Student: The site I'm curious about has a phenylalanine on a strand of the target, a DUF427 domain-containing protein. The binder is a 71-residue minibinder.

Target: MNTRRIEPQPGQESVWDYPRPPRLEDSPKHLQIVFNGVTLADTHRAKRVLETSHPPVYYIPPEDIQMEYLVVVTANQGSFCEWKGRAIYYSVVVGEKQAVNAAWSYPNPTPTFAGIKDYLAFYAHLMDACYVDGEQVQPQPGNFYGGWITQDIVGPFKGGAGTWGW

Starting binder: GKSPRERAADELAYLIREFEKYSRTDEGVEQARRYTRELRAALQSQGINAELMPAQELLRVSRELLARLRR

Here is the predicted structure of the unmutated complex.
Amino acid sequence: MNTRRIEPQPGQESVWDYPRPPRLEDSPKHLQIVFNGVTLADTHRAKRVLETSHPPVYYIPPEDIQMEYLVVVTANQGSFCEWKGRAIYYSVVVGEKQAVNAAWSYPNPTPTFAGIKDYLAFYAHLMDACYVDGEQVQPQPGNFYGGWITQDIVGPFKGGAGTWGW
Amino acid sequence: GKSPRERAADELAYLIREFEKYSRTDEGVEQARRYTRELRAALQSQGINAELMPAQELLRVSRELLARLRR
Repeated sequence: MNTRRIEPQPGQESVWDYPRPPRLEDSPKHLQIVFNGVTLADTHRAKRVLETSHPPVYYIPPEDIQMEYLVVVTANQGSFCEWKGRAIYYSVVVGEKQAVNAAWSYPNPTPTFAGIKDYLAFYAHLMDACYVDGEQVQPQPGNFYGGWITQDIVGPFKGGAGTWGW
Repeated sequence: GKSPRERAADELAYLIREFEKYSRTDEGVEQARRYTRELRAALQSQGINAELMPAQELLRVSRELLARLRR
């Protein structure tokens, strides 16, 4: 339980070296999201949020997303993040397939996170596939957090049983 | 007077109420952030490692702790 940090190899990042409060940075990596045969997102202009114990969460500009497939969820009041502000949620609907509450955005972020205003982040476990520079993403454990795991990101990762309080 | 346990419970209940009040609107975000820090400190004073808990975990754990303190 008390682990944590595993020494990263060259080219890797340890999530235990990420800061708290979280940091926002630009990412030039090629991101793609696929859902029910549609390339829902395709971008080189994402930003990512880095927070201790979490794999990166990528935020994609809406200009690089097929936004006609996104439906704002109005049935609840969203969620609150002490760093970013209040999030609203989206479901993804393509033909007869849907993923409820699959994405979120911050329409009125705090000043520190102004750079992700209206950018969308996606839960990888609710998409058919997500890719970073062609590598298929493994979703962060659990259902609540939306970090994207690739081989250059070293845990252990918050999200599963026994990681409460990380 | 109140025992230390009862005082801790009352303080925790107050912090939960204020956090919930301010987290509902964009206008309340800065106040909600302040109460997030106070909730974290309150949990840590009770021996719970809350340094890395996001706000939603803080709230859930705070409610569970409050229930335990009032038993």

How do they meet?

Tutor: That phenylalanine is F80, and the binder surrounds it with F19, S23, V29, A32 and A55. Binder R33, T36 and R40 meet target E82, while a binder loop and helix 3 reach target Y145, K158, W164 and W166. All structures and outcomes here are computed, not measured.

Student: Is the S23G, M53L mutant better, worse or a tie?

Tutor: Predicted worse. Binder S23 rests against target F80, and M53 against target W164 and G165. Glycine may loosen helix 1 and leucine may reach less far, but the mutant has no reliable pose to consult.

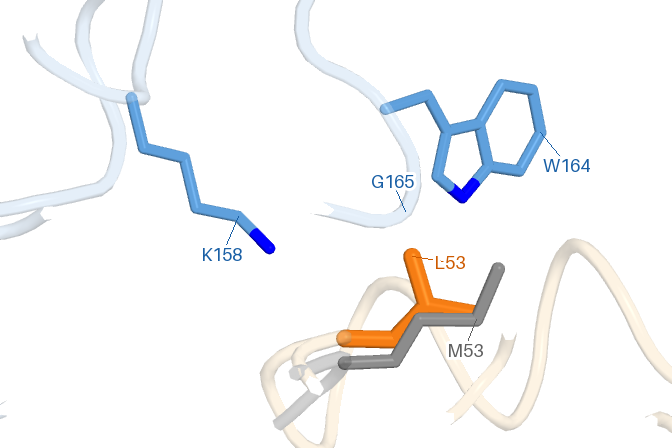
M53L overlaid on the earlier pose, with the old side chain gray, the new one orange, and target K158, W164 and G165 blue. Each close-up shows one of several predicted models, with close polar atoms joined by dashes; the text counts only contacts that most of the models share.

Student: How would R24P with E64Q change the interaction?

Tutor: It is expected to weaken. Binder R24 hydrogen-bonds through its backbone to target R86, while E64 in helix 3 has no lasting contact. Proline could distort the end of helix 1, though the mutant's placement is uncertain.

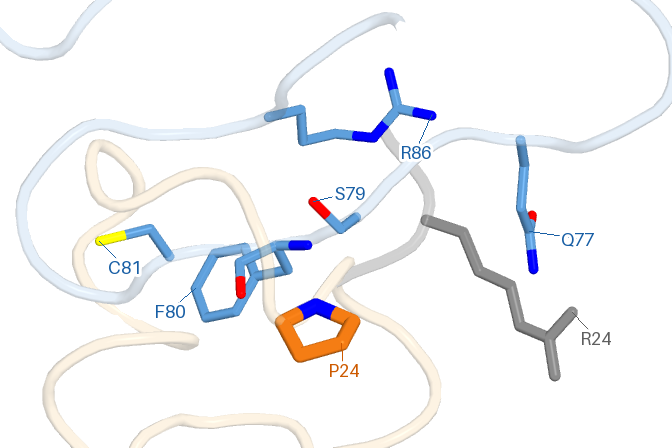
R24P overlaid on the earlier pose, near target F80 and R86.

Student: Say we introduce A55Y and R60W. Gain, loss or no real change?

Tutor: A predicted loss. In helix 3, A55 sits against target F80 and R60 against target W164. The bulky rings may crowd those surfaces; no dependable pose emerges.

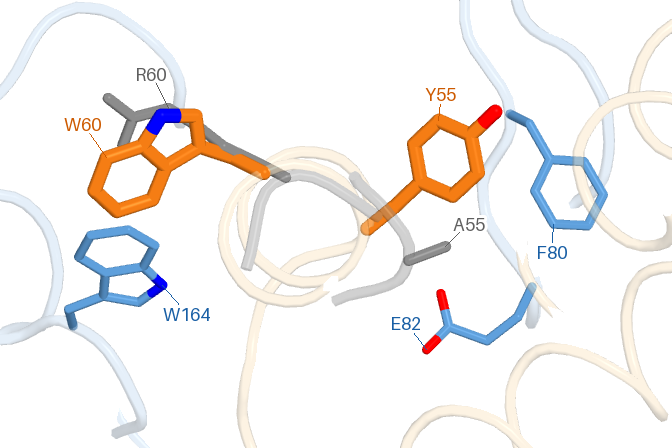
A55Y and R60W overlaid on the earlier pose, near target F80, E82 and W164.

Student: Should I prioritize T25Q?

Tutor: No, predicted binding falls, and the pose becomes uncertain. Binder T25, in a loop, only grazes target R86, so the contacts don't explain it.

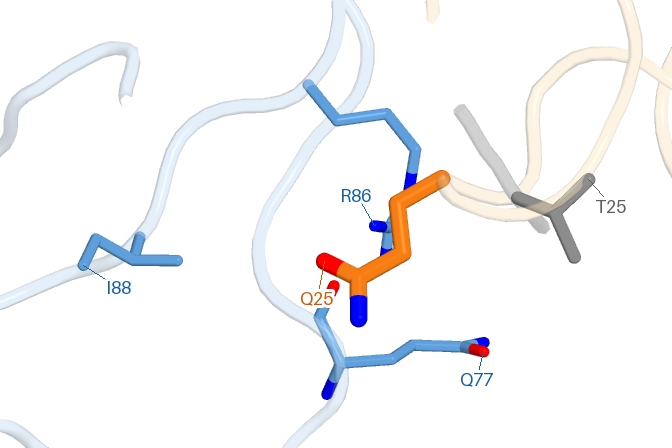
T25Q overlaid on the earlier pose, near target Q77, R86 and I88.

Student: Is the binder worse after Q44K?

Tutor: No, it is predicted to bind better, and becomes the best design so far. Neither side chain at this helix 2 position steadily touches the target, so the effect seems indirect. Elsewhere, binder R33 gains contact with target W83 and T36 hydrogen-bonds to target E82, although other contacts disappear.

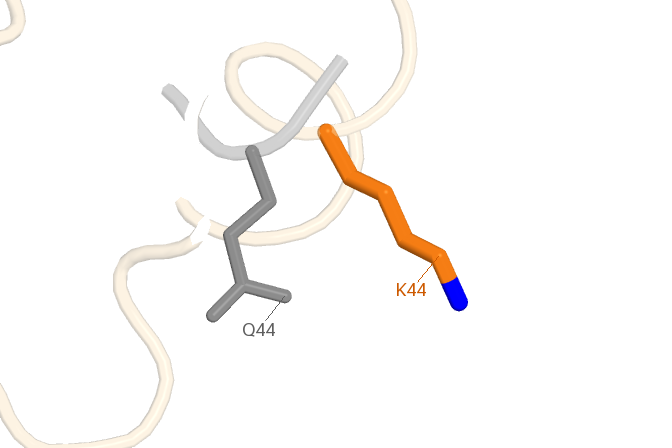
Q44K, with no target residue close enough to draw.

Student: Building on that, how would you tag A32Y with E57F?

Tutor: Far worse in the prediction, with no trustworthy pose. Binder A32 lies against target F80, where tyrosine may not fit. Binder E57 forms a salt bridge with target K158, which phenylalanine cannot do. Either could be responsible.

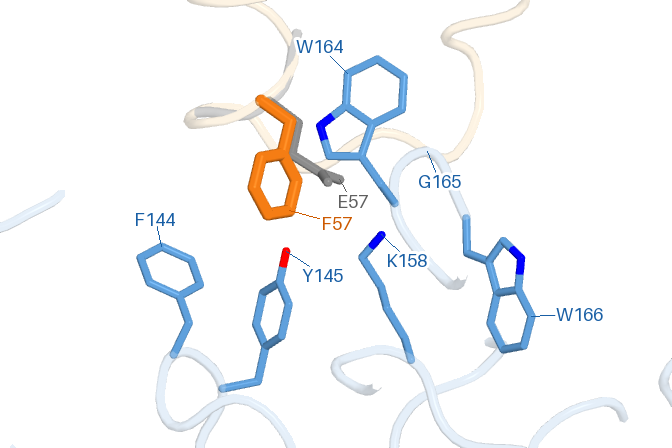
E57F overlaid on the earlier pose, near target Y145, K158 and W164.

Student: What would T36K with R40E do to the interaction?

Tutor: Greatly weaken it, as modelled. From helix 2, T36 hydrogen-bonds to target E82 and R40 pairs with its charge. The mutant's pose is unresolved, but glutamate would plausibly repel E82, and lysine may be too long to replace threonine.

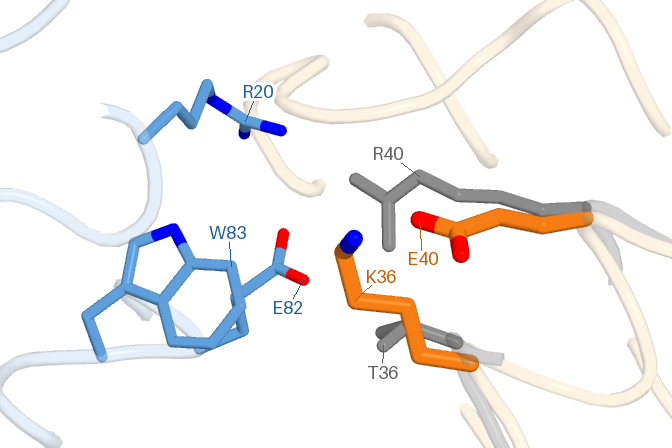
T36K and R40E overlaid on the earlier pose, near target R20, E82 and W83.

Student: Suppose we add P54T and V61T. Gain, loss or neither?

Tutor: A predicted gain, so both carry forward. Binder loop position 54 keeps its packing with target Y145 but loses that with K158. Position 61 now only brushes target W164, while binder E57 regains contact with that ring. Neither substitution can be credited separately.

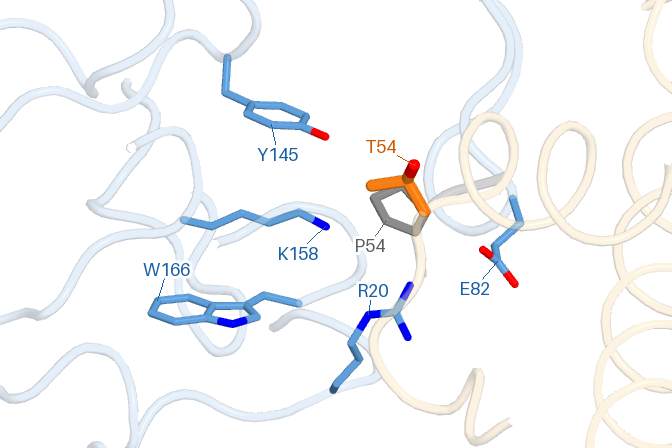
P54T near target Y145, K158 and W166.

Student: Does F19V with M53D deserve priority?

Tutor: No, computed binding drops sharply, leaving no clear pose. Binder F19 touches target F80, which valine may not reach. Binder M53 lies against target G165 and bonds through its backbone to target R20; aspartate might bury a charge there.

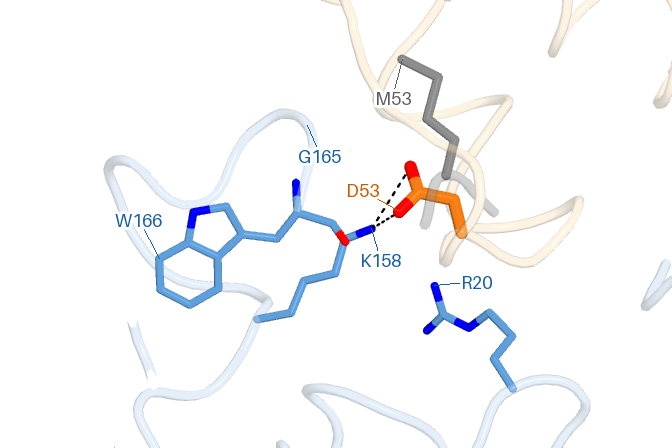
M53D near target R20, G165 and W166.

Student: Is R33M worse than the best design so far?

Tutor: Yes, it is predicted to bind worse. Binder R33 lies along target E82 and W83 and hydrogen-bonds to their backbones. Methionine keeps only the packing with E82, suggesting that arginine's reach and polar tip matter.

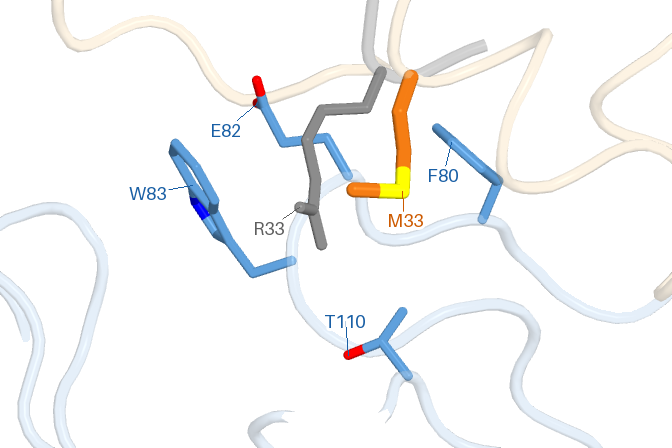
R33M near target E82 and W83.

Student: Better, worse or a tie for R33L with E57Y?

Tutor: Predicted far worse, without a settled pose. Leucine cannot supply arginine's hydrogen bonds. Binder E57 bonds to target Y145 and the G165 backbone and pairs with K158, an arrangement that probably suits a carboxylate better than a neutral ring.

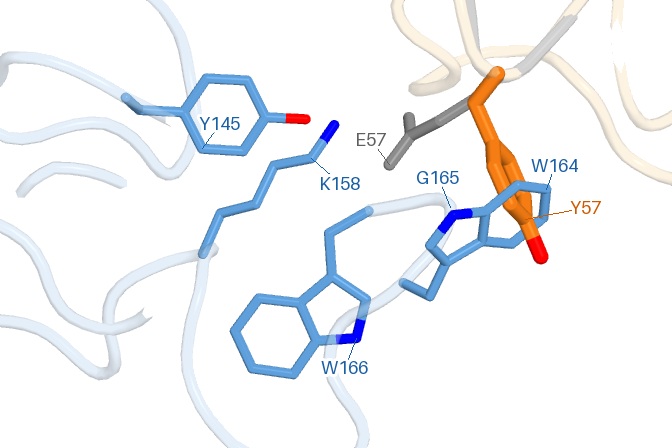
E57Y overlaid on the earlier pose, near target Y145, K158 and G165.

Student: How would D26L with A55V affect binding?

Tutor: It is expected to weaken greatly. Binder position 26 still touches target N108 but loses its hydrogen bond. Valine at 55 touches target E82 as well as F80, possibly crowding them. Binder E57 also loses its bond to target Y145.

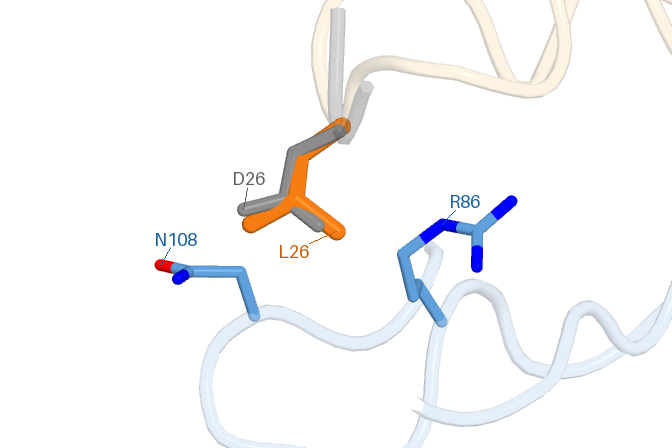
D26L near target R86 and N108.

Student: Say we put in L52Q and T61F. Gain, loss or no change?

Tutor: A large predicted loss. Binder L52 nestles against target W16, T52 and W166, whereas glutamine makes only a backbone hydrogen bond to target R20. Binder F61 does meet target W164, but perhaps that cannot repay the lost hydrophobic packing.

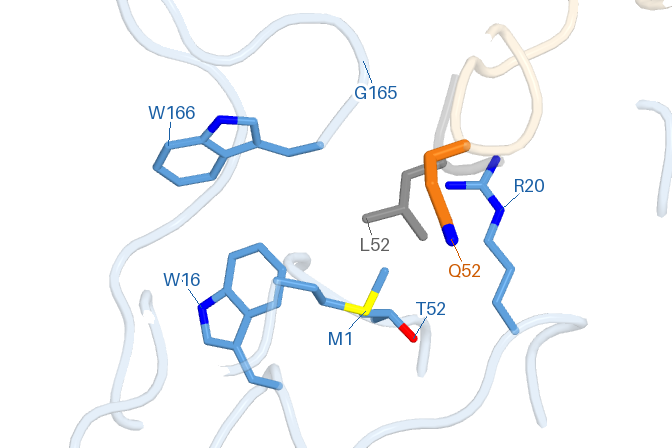
L52Q near target W16, R20, T52 and W166.

Student: Should D26E with R33N be high on my list?

Tutor: No, predicted binding falls steeply. Binder D26 bonds to target N108, and glutamate may overshoot it. Asparagine is probably too short to reach target E82 and W83 as R33 does. With the pose uncertain, both remain inferences.

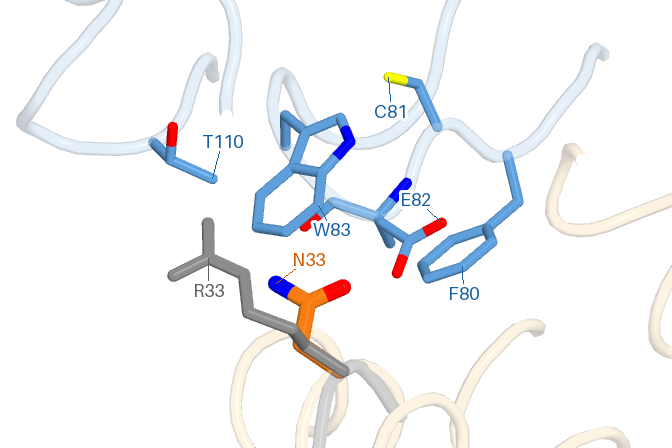
R33N overlaid on the earlier pose, near target E82 and W83.

Student: Does R60K make a worse binder?

Tutor: No, modelled binding is about the same, and R60 stays. Both long, positive side chains lie against target W164. Binder E57 loses its bond to target Y145 without evident cost.

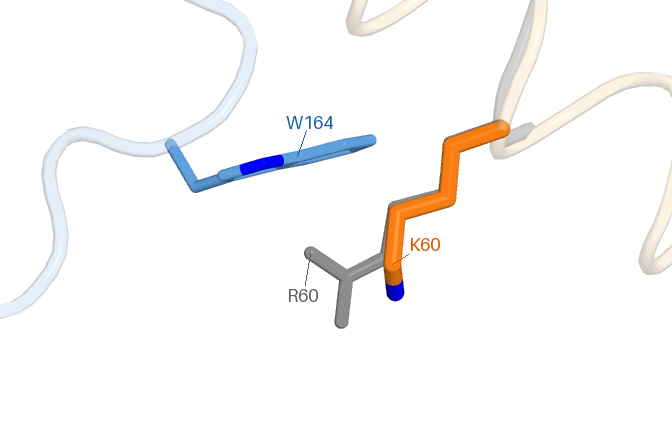
R60K beside target W164.

Student: Which tag fits Q56N with L58A?

Tutor: Better, by prediction, and both are kept. Neither helix 3 position holds a steady target contact before or after. Binder R33 and T36 even lose their hydrogen bonds to the target, so the contacts leave this gain unexplained.

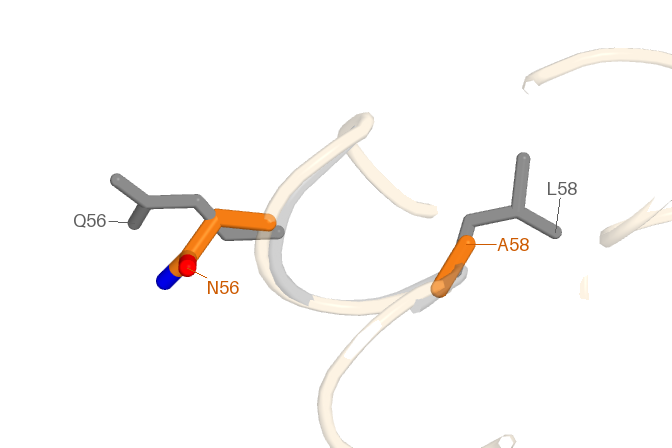
Q56N and L58A, with no target residue close enough to draw.

Student: How would L52Y change the interaction?

Tutor: It is predicted to weaken it. Binder L52 touches target W16, R20 and W166, with a backbone bond to K158. Tyrosine keeps R20 and W166 but loses the others, so its ring seems a poorer fit.

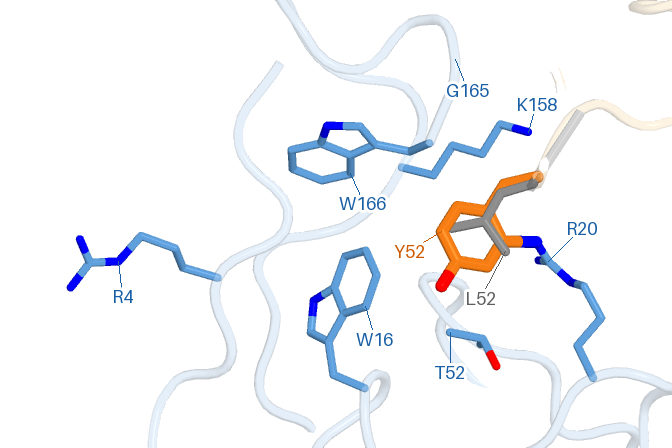
L52Y near target W16, R20, K158 and W166.

Student: Suppose we introduce V29W and T54W. Gain, loss or neither?

Tutor: A large computed loss. Binder V29 meets target F80 and G85; tryptophan trades G85 for T110 and a bond to the E82 backbone. Binder position 54 goes from glancing contacts to engaging target E51, H54 and Y145. The added bulk may displace neighbors, since binder S23 loses its bond to target R86 and binder E57 leaves target W164.

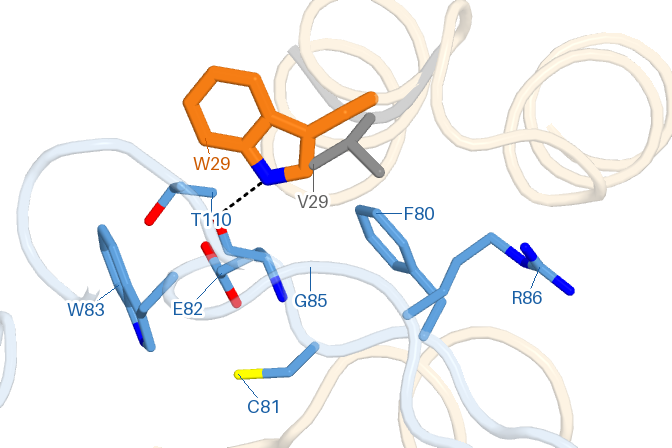
V29W near target F80, E82, G85 and T110.

Student: Which design is best overall?

Tutor: The one carrying Q44K, P54T, Q56N, L58A and V61T. It is predicted to bind far better than the start, with a confidently modelled interface.

Final binder: GKSPRERAADELAYLIREFEKYSRTDEGVEQARRYTRELRAALKSQGINAELMTANEALRTSRELLARLRR

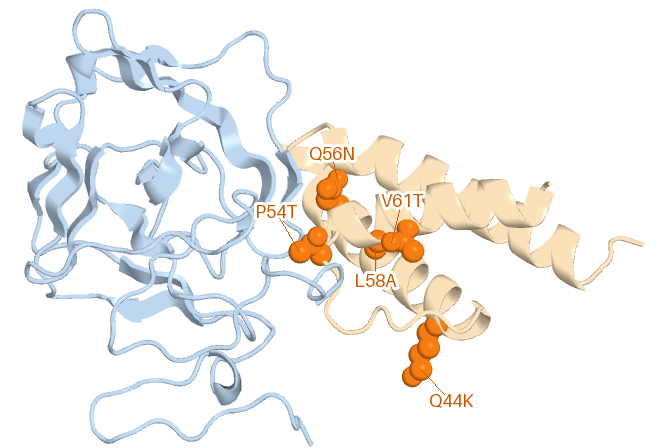
The final complex, with the target pale blue, the binder pale orange and the changed side chains as orange spheres.

Student: So what does this target want from a binder?

Tutor: The predictions favor enclosing target F80 with aromatic F19 and compact S23, V29, A32 and A55. Around target E82, they favor long, positive R33 and R40 with small, polar T36. They also favor leucine at binder 52 against target W16 and W166, M53 against target G165, acidic D26 and E57 facing target N108 and K158 respectively, and arginine or lysine at 60 against target W164. Many of these preferences come from paired substitutions, so the clearest evidence is at binder 33, 52 and 60.

The predicted gains come from the edge of the interface or outside it. At its center, the predictions argue against enlarging the small residues around target F80, reversing the charge facing target E82, or replacing the binder's polar contacts with hydrophobic ones.